Shaping a nanobody against a Kitasatospora bulb-type lectin domain

The surface this nanobody covered on its target, a bulb-type lectin domain-containing protein from Kitasatospora, was mostly loops around a short stretch of strand, with aromatic rings, acidic side chains and exposed backbone. All structures and binding outcomes here were computed, not measured.

Target: MKNRIARTIRATVGVASVALAAALIPAGSASASANSFPYPNCSYDAGGFYFQHNNGVLMPGAAACTDKYELTLQNDGNLVLYNSSGSAIWSSQTWGHTPGSAFMQSDGNFVLYDNNHNALWSTSTWGNSGAWFFFQPDGNLVVYTGGNQFDPSGPIWSTGTYGK

Starting nanobody, numbered sequentially rather than by an antibody scheme: EVQLVESGGGLVQPGGSLRLSCAASGRTSRNPLMGWFRQAPGKGRELVASIGGNPGNTYYPDSVEGRFTISRDNAKRMVYLQMNSLRAEDTAVYYCAARNYDDSLDPTDYWGQGTQVTVSS

Predicted complex (target, then binder):
């Protein structure tokens, strides 16, 4: 079920490049609070947040925070990474939708769904069972195929936003 | 500036259980990444469990998954490793570790002195 939706997103998003996913400020959509940091419902972890198959879901309006960064699934449907200055340093560019959730699937694809379970965006990392998504304390978002949060290994997708 | 003290190691028979404890003191970022590593004689140090500041953020390698459980009590600044179904190959010195994120681009790792676990028939 979810794998079929993820494969559809797979066709629309390239993965082979280390090139930064466009870090866009939401435009034209009503964002709940432009440049707000920390987001009101922010869950904090200095070590960052990692999403494995059946572990961790980012719900609509929820945010995850480290000391210097915030990842939020906004109610406008945009998944946005903010720095401590309140600047959006990356987004999924999915504003204008009612969000459902974002999570790591068993196929190794990290997917953002709307409230009707249509895929809005993904890392296009299917075919990598056991891969995990790491919101790192350095501000990078990365999908790894191996290792652990002390020593991650096998990066296959990233935003390239460390230190931003 | 961070001190970690392990306890609870000892001698146990195969199939037995032990619970390791790690007491943290000193200045850290709030609820740092914590881990248990082990080192058997002549081998490198390997991670056997980690837990983020959020208690649901855990990791285990295949060699211990289903047998070991990491947990934490942030109010007491304690980290625990419950080890079940112990095997001879689990014999090692077990170290508690913390990753402090005062500088998120260059975090600092702190280590305890270790506690011996010996699994022997």

At the start, binder Leu33, Phe37, Leu47, Ser50 and Arg99 surrounded target Phe150. The CDR2 backbone hydrogen-bonded to target Asp45 and Tyr50, while Tyr101 in CDR3 lay against target Ala46, Gly47 and Pro137.

1. Once S50R was introduced, the predicted interaction weakened sharply. The binder's small Ser50 had sat against target Phe150, and with arginine the nanobody could not be placed reliably. Probably there was no room for a long, charged side chain beside that ring.

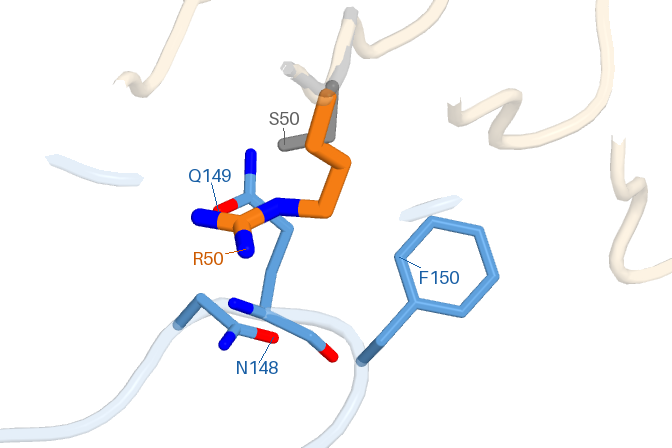
S50R laid onto the earlier pose, with the old side chain gray, the new one orange, and target Asn148, Gln149 and Phe150 blue. Dashes in these pictures mark polar contacts in a single prediction; the discussion ignores those that don't recur across predictions.

2. My read on T58L/R99T/Y101M was a loss in predicted affinity. Binder Arg99 had lain against target Phe150 and hydrogen-bonded to its backbone, whereas threonine hardly reached it. Binder Met101 kept target Ala46 and Gly47 but lost Pro137, and the backbone at binder position 58 switched from target Tyr50 to Asn55. The pose also moved, so no single substitution could be blamed.

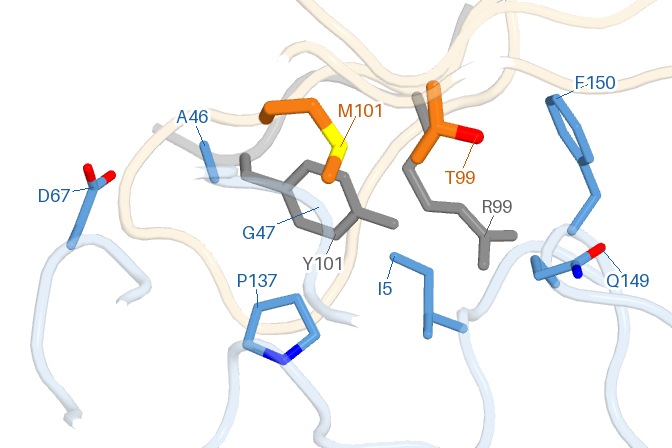
R99T/Y101M with target Ala46, Gly47, Pro137 and Phe150.

3. In the presence of S104I, modelled binding appeared unaffected. This CDR3 serine had only grazed target Lys68, Pro137 and Asp138, while isoleucine rested against Lys68, Tyr69 and Asp138. The closer contact brought no evident benefit, and the starting design stayed.

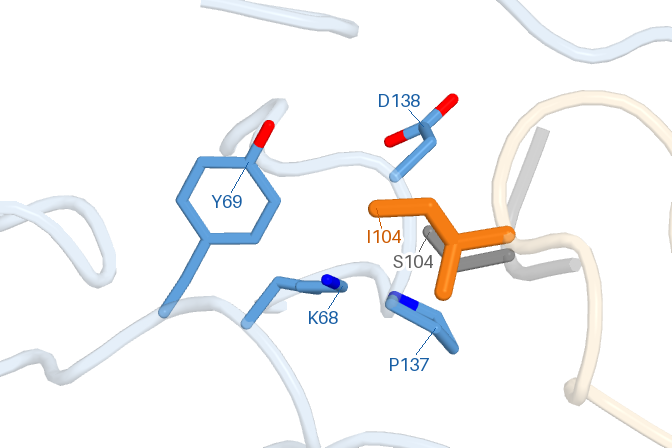
S104I with target Lys68, Tyr69, Pro137 and Asp138.

4. When the binder took on N57Q, its predicted engagement was enhanced, making this the best design so far. Asn57 in CDR2 had met target Tyr50 through packing and a hydrogen bond from its own backbone. Glutamine kept these and added side-chain hydrogen bonds to target Asp45 and the backbone of Gly48 and Tyr50. Its extra methylene plausibly placed the amide better among those partners.

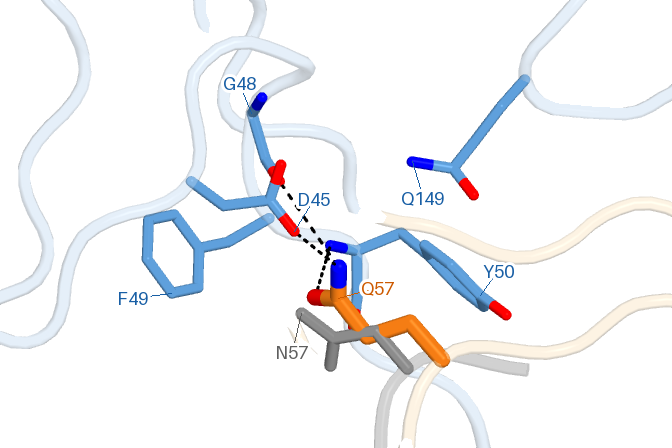
N57Q with target Asp45, Gly48, Phe49 and Tyr50.

5. For R30L, the computed call was much weaker binding than the best design so far. Leucine touched target Tyr44, as this CDR1 arginine had, but the nanobody shifted. Arginine's charge or reach may have helped set the pose, though the local contacts did not explain so large a drop.

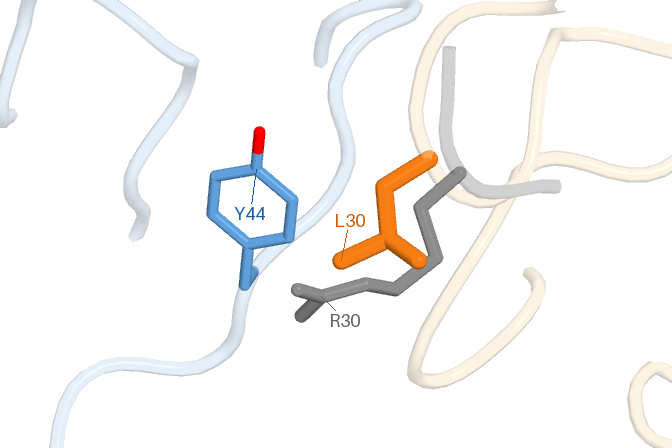
R30L beside target Tyr44.

6. The status of G56S/L105G/P107Y was improved predicted affinity, and all three were carried forward. Binder position 56 still only brushed target Asn55. In CDR3, Gly105 gave up leucine's contacts with target Asp138 and Gly163, Ser104 let go of target Pro137, and Tyr107 reached target Ile5 where proline had no lasting partner. Binder Arg30 and Ser50 gained hydrogen bonds to target Tyr44 and Gln149, respectively. The credit belonged to the set as a whole.

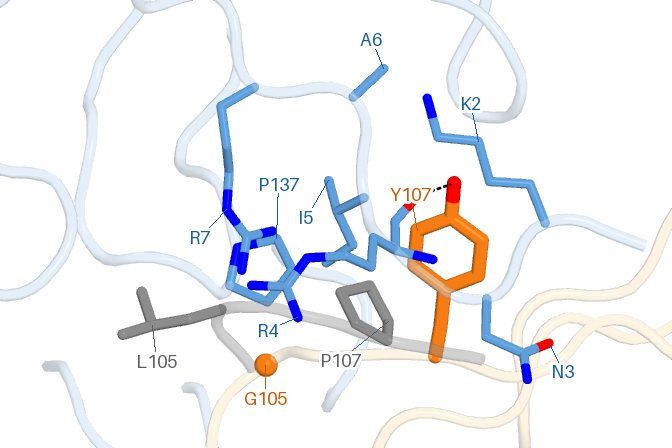
L105G/P107Y with target Ile5, Arg7 and Pro137.

7. Once Q57N was introduced, the modelled interaction weakened. The binder's asparagine still bonded to target Asp45 and the Gly48 backbone, but hydrogen bonding to Tyr50 disappeared, as did the bond from binder Arg30 to target Tyr44. The shorter amide apparently could not span all of glutamine's partners.

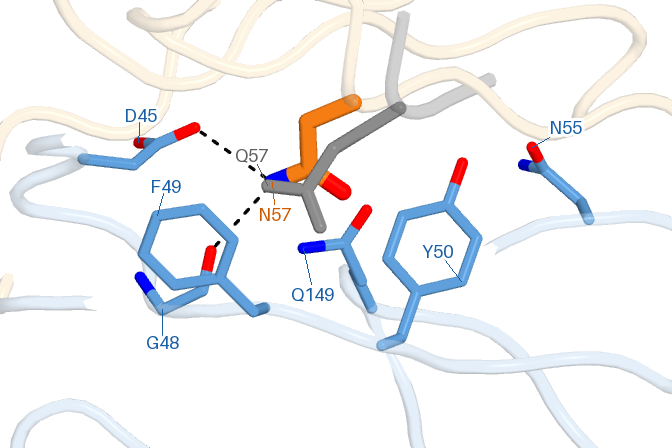
Q57N with target Asp45, Gly48, Phe49 and Tyr50.

8. My read on N31D was a gain in predicted affinity, and it joined the best design so far. Neither residue at this CDR1 position held a lasting target contact. Elsewhere, binder Ser104 gained a hydrogen bond to target Lys68, and binder Arg30 left target Tyr44. An indirect effect of the new charge was possible, but the contacts did not settle the cause.

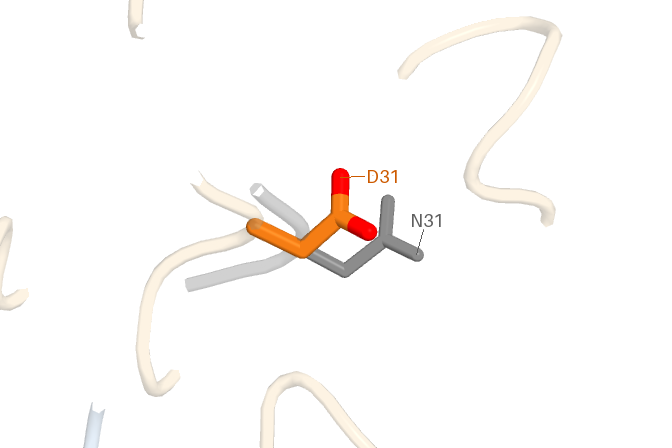
N31D, with no target residue near enough to draw.

9. In the presence of Q57N, now alongside binder Asp31, computed binding appeared diminished. The binder's backbone bond to target Tyr50 survived this time, but its side-chain bond to the Tyr50 backbone was again missing, suggesting that this link mattered. Binder Ser104 also lost its bond to target Lys68, and new contacts from binder Tyr59 to target Tyr50 and Gln52 did not compensate.

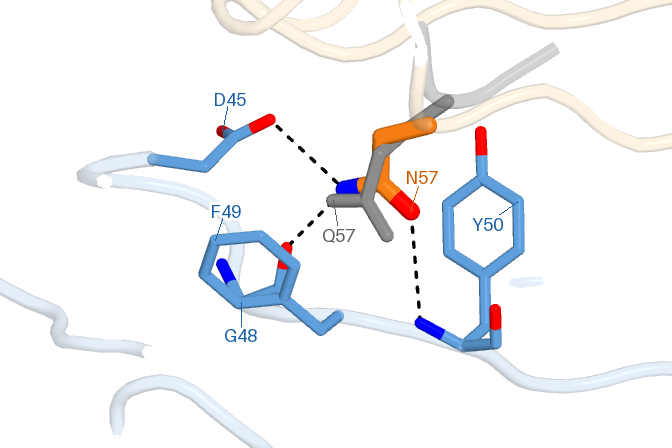
Q57N among target Asp45, Gly48, Phe49 and Tyr50.

10. When the binder took on Q57V, its expected engagement was badly impaired. Valine still touched target Tyr50 but, lacking an amide, lost glutamine's hydrogen bonds, the likely cause. Binder Asp103 and Ser104 also released target Lys68, and new CDR3 contacts with target Lys2, Asn3 and Ile5 offered no rescue.

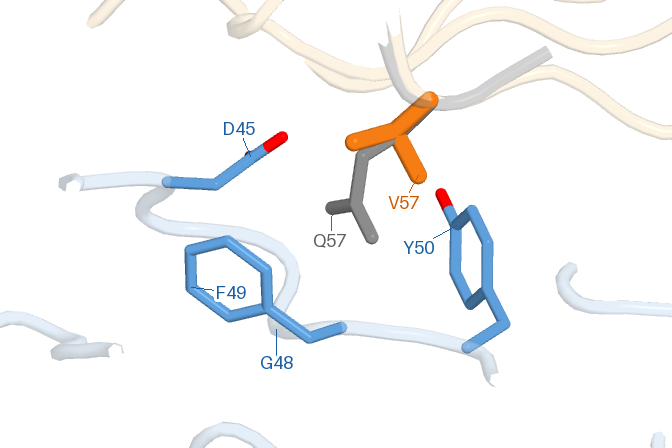
Q57V with target Asp45, Gly48, Phe49 and Tyr50.

11. For G53D, the computed call was weaker binding. The backbone at this CDR2 position kept its hydrogen bond to target Asp45, but the new carboxylate pressed against that same acidic residue. Repulsion between like charges was the natural inference.

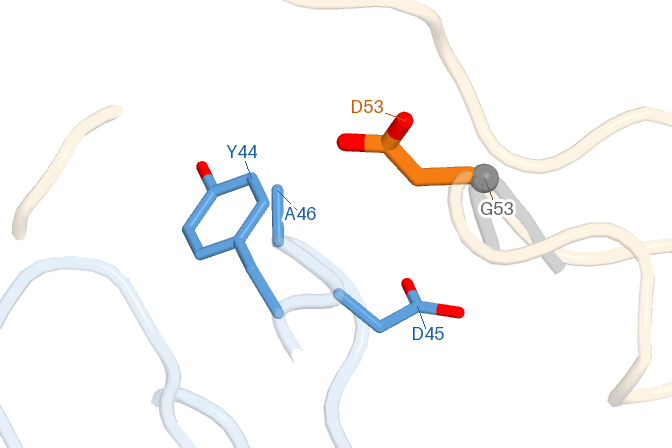
G53D with target Tyr44, Asp45 and Ala46.

12. The status of G52T was greatly diminished predicted affinity. This CDR2 glycine had only skimmed target Asp45, whereas threonine leaned on target Tyr50. Binder Gln57 gained a bond to the target's Asn55 backbone, while binder Arg30 lost the contacts it had by then formed with target Ala46 and Asp67, including a salt bridge to the latter. A branched side chain may have crowded the loops out of position.

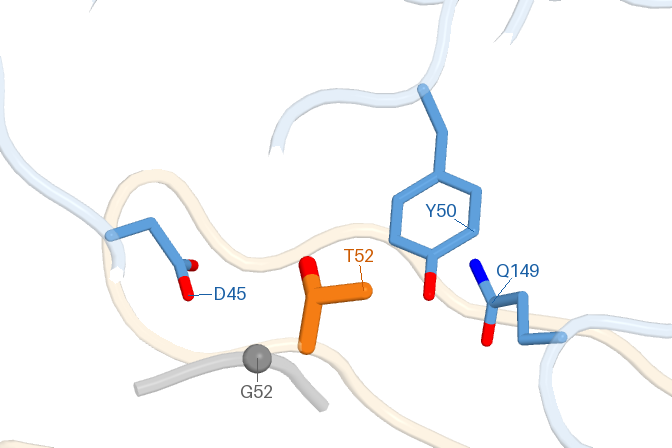
G52T with target Asp45, Tyr50 and Gln149.

13. Once T58V was introduced, the predicted interaction persisted about unaltered, and threonine stayed. The binder's backbone here kept its hydrogen bond to target Tyr50 and lost the one to Asn55. Because the position worked through its main chain, a similarly shaped side chain was probably easy to accept.

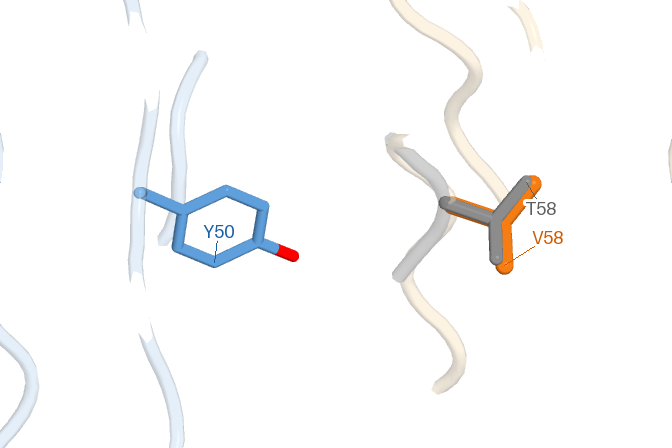
T58V beside target Tyr50.

14. My read on Q57F was a large loss in predicted affinity. The ring lay against target Phe49, Tyr50 and Gly56 but made none of glutamine's hydrogen bonds. Binder Arg30 traded packing at target Ala46 and Asp67 for Tyr44, and binder Asn54 eased off target Asp45. Even among aromatic neighbours, hydrophobic contact seemed a poor replacement for the amide.

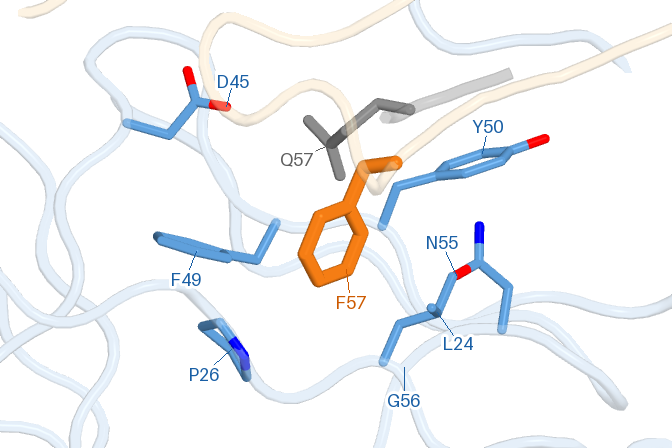
Q57F with target Asp45, Phe49, Tyr50 and Gly56.

15. In the presence of Q57E, modelled binding appeared severely diminished. Glutamate still touched target Tyr50, but the hydrogen bonds vanished, and binder Arg30 and Asn54 changed as in the previous step. Although shaped like glutamine, glutamate has no side-chain donor, and it put a negative charge near target Asp45, so chemistry was a likelier problem than size.

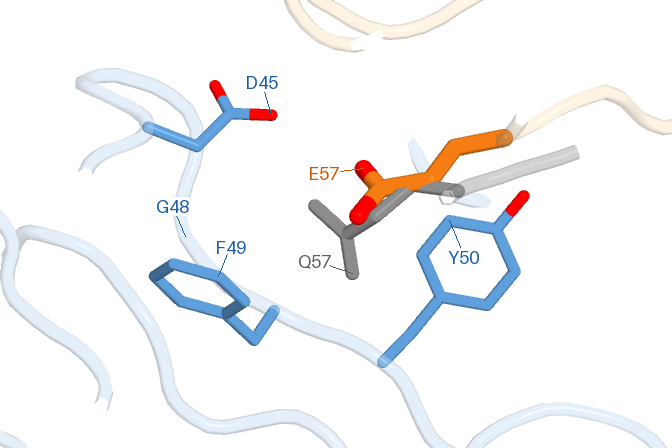
Q57E with target Asp45, Gly48, Phe49 and Tyr50.

16. When the binder took on Q57N/D106T/Y107P, its predicted engagement was heavily impaired. Binder Asn57 held target Asp45 and Gly48 but lost Phe49 and Tyr50, the pose moved, and binder Arg30 lost its salt bridge to target Asp67. Binder positions 106 and 107 had no stable contact before or after. Q57N alone had cost less, so the CDR3 pair probably added to the damage, perhaps through loop shape.

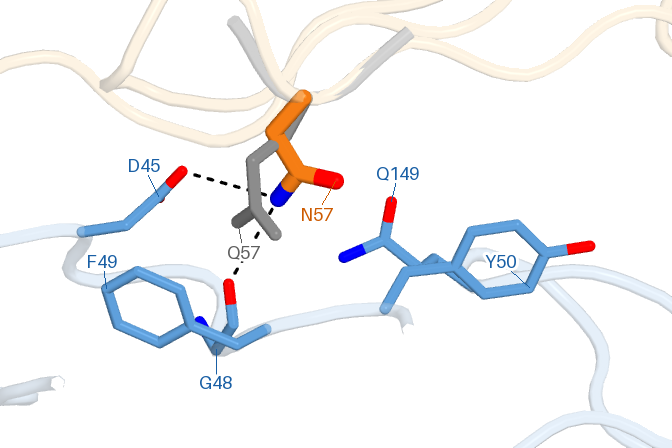
Q57N with target Asp45, Gly48, Phe49, Tyr50 and Gln149.

17. The status of L33H was reduced predicted affinity. This CDR1 leucine had rested against target Gln149 and Phe150. Histidine instead contacted target Asp45, Gly47 and Tyr50, hydrogen-bonding to Asp45 and Tyr50. Binder Tyr107 regained target Ile5, and binder Ser104 lost its bond to target Lys68. The new polar contacts apparently did not repay the lost hydrophobic cover on Phe150.

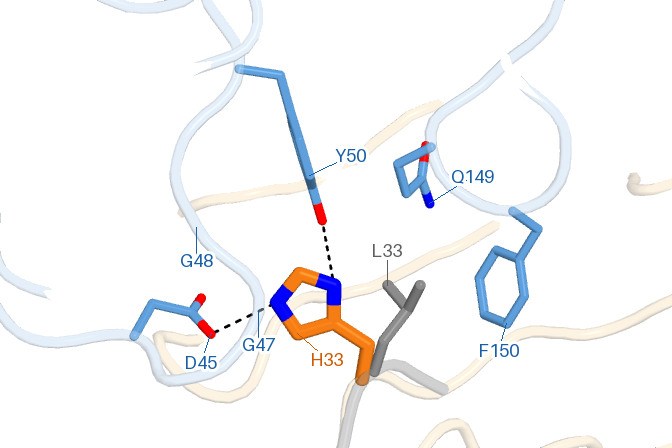
L33H with target Asp45, Tyr50, Gln149 and Phe150.

The best design overall came from step 8 and carried N31D/G56S/N57Q/L105G/P107Y. It was predicted to bind far better than the start, with a confidently modelled interface.

Final nanobody: EVQLVESGGGLVQPGGSLRLSCAASGRTSRDPLMGWFRQAPGKGRELVASIGGNPSQTYYPDSVEGRFTISRDNAKRMVYLQMNSLRAEDTAVYYCAARNYDDSGDYTDYWGQGTQVTVSS

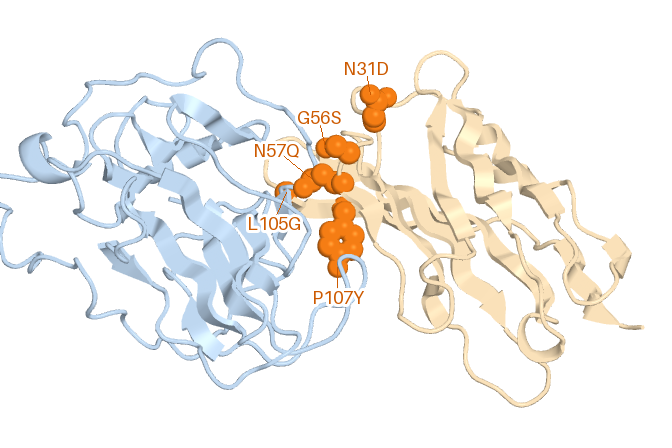
The final complex, with the target pale blue, the binder pale orange and the side chains that differ from the start as orange spheres.

For this target, the predictions favor a binder that encloses Phe150 and hydrogen-bonds to the stretch from Asp45 to Tyr50. Around the Phe150 ring, that means hydrophobic binder residues at 33, 37, 47 and 97, a small serine at 50, and Arg99 reaching the target backbone. Along the other stretch, the clearest preference is glutamine at binder position 57, with the length and the donor to link target Asp45, Gly48 and Tyr50. The predictions also favor glycines at binder positions 52 and 53, Asp31 despite its lack of direct contact, and Arg30, which ended up paired with target Asp67. Binder Tyr101, Asp103 and Ser104 complete the footprint, with some latitude at 104 and at 58. They disfavor acidic side chains near target Asp45, added bulk at binder positions 50 and 52, and trading glutamine's hydrogen bonds for hydrophobic contact.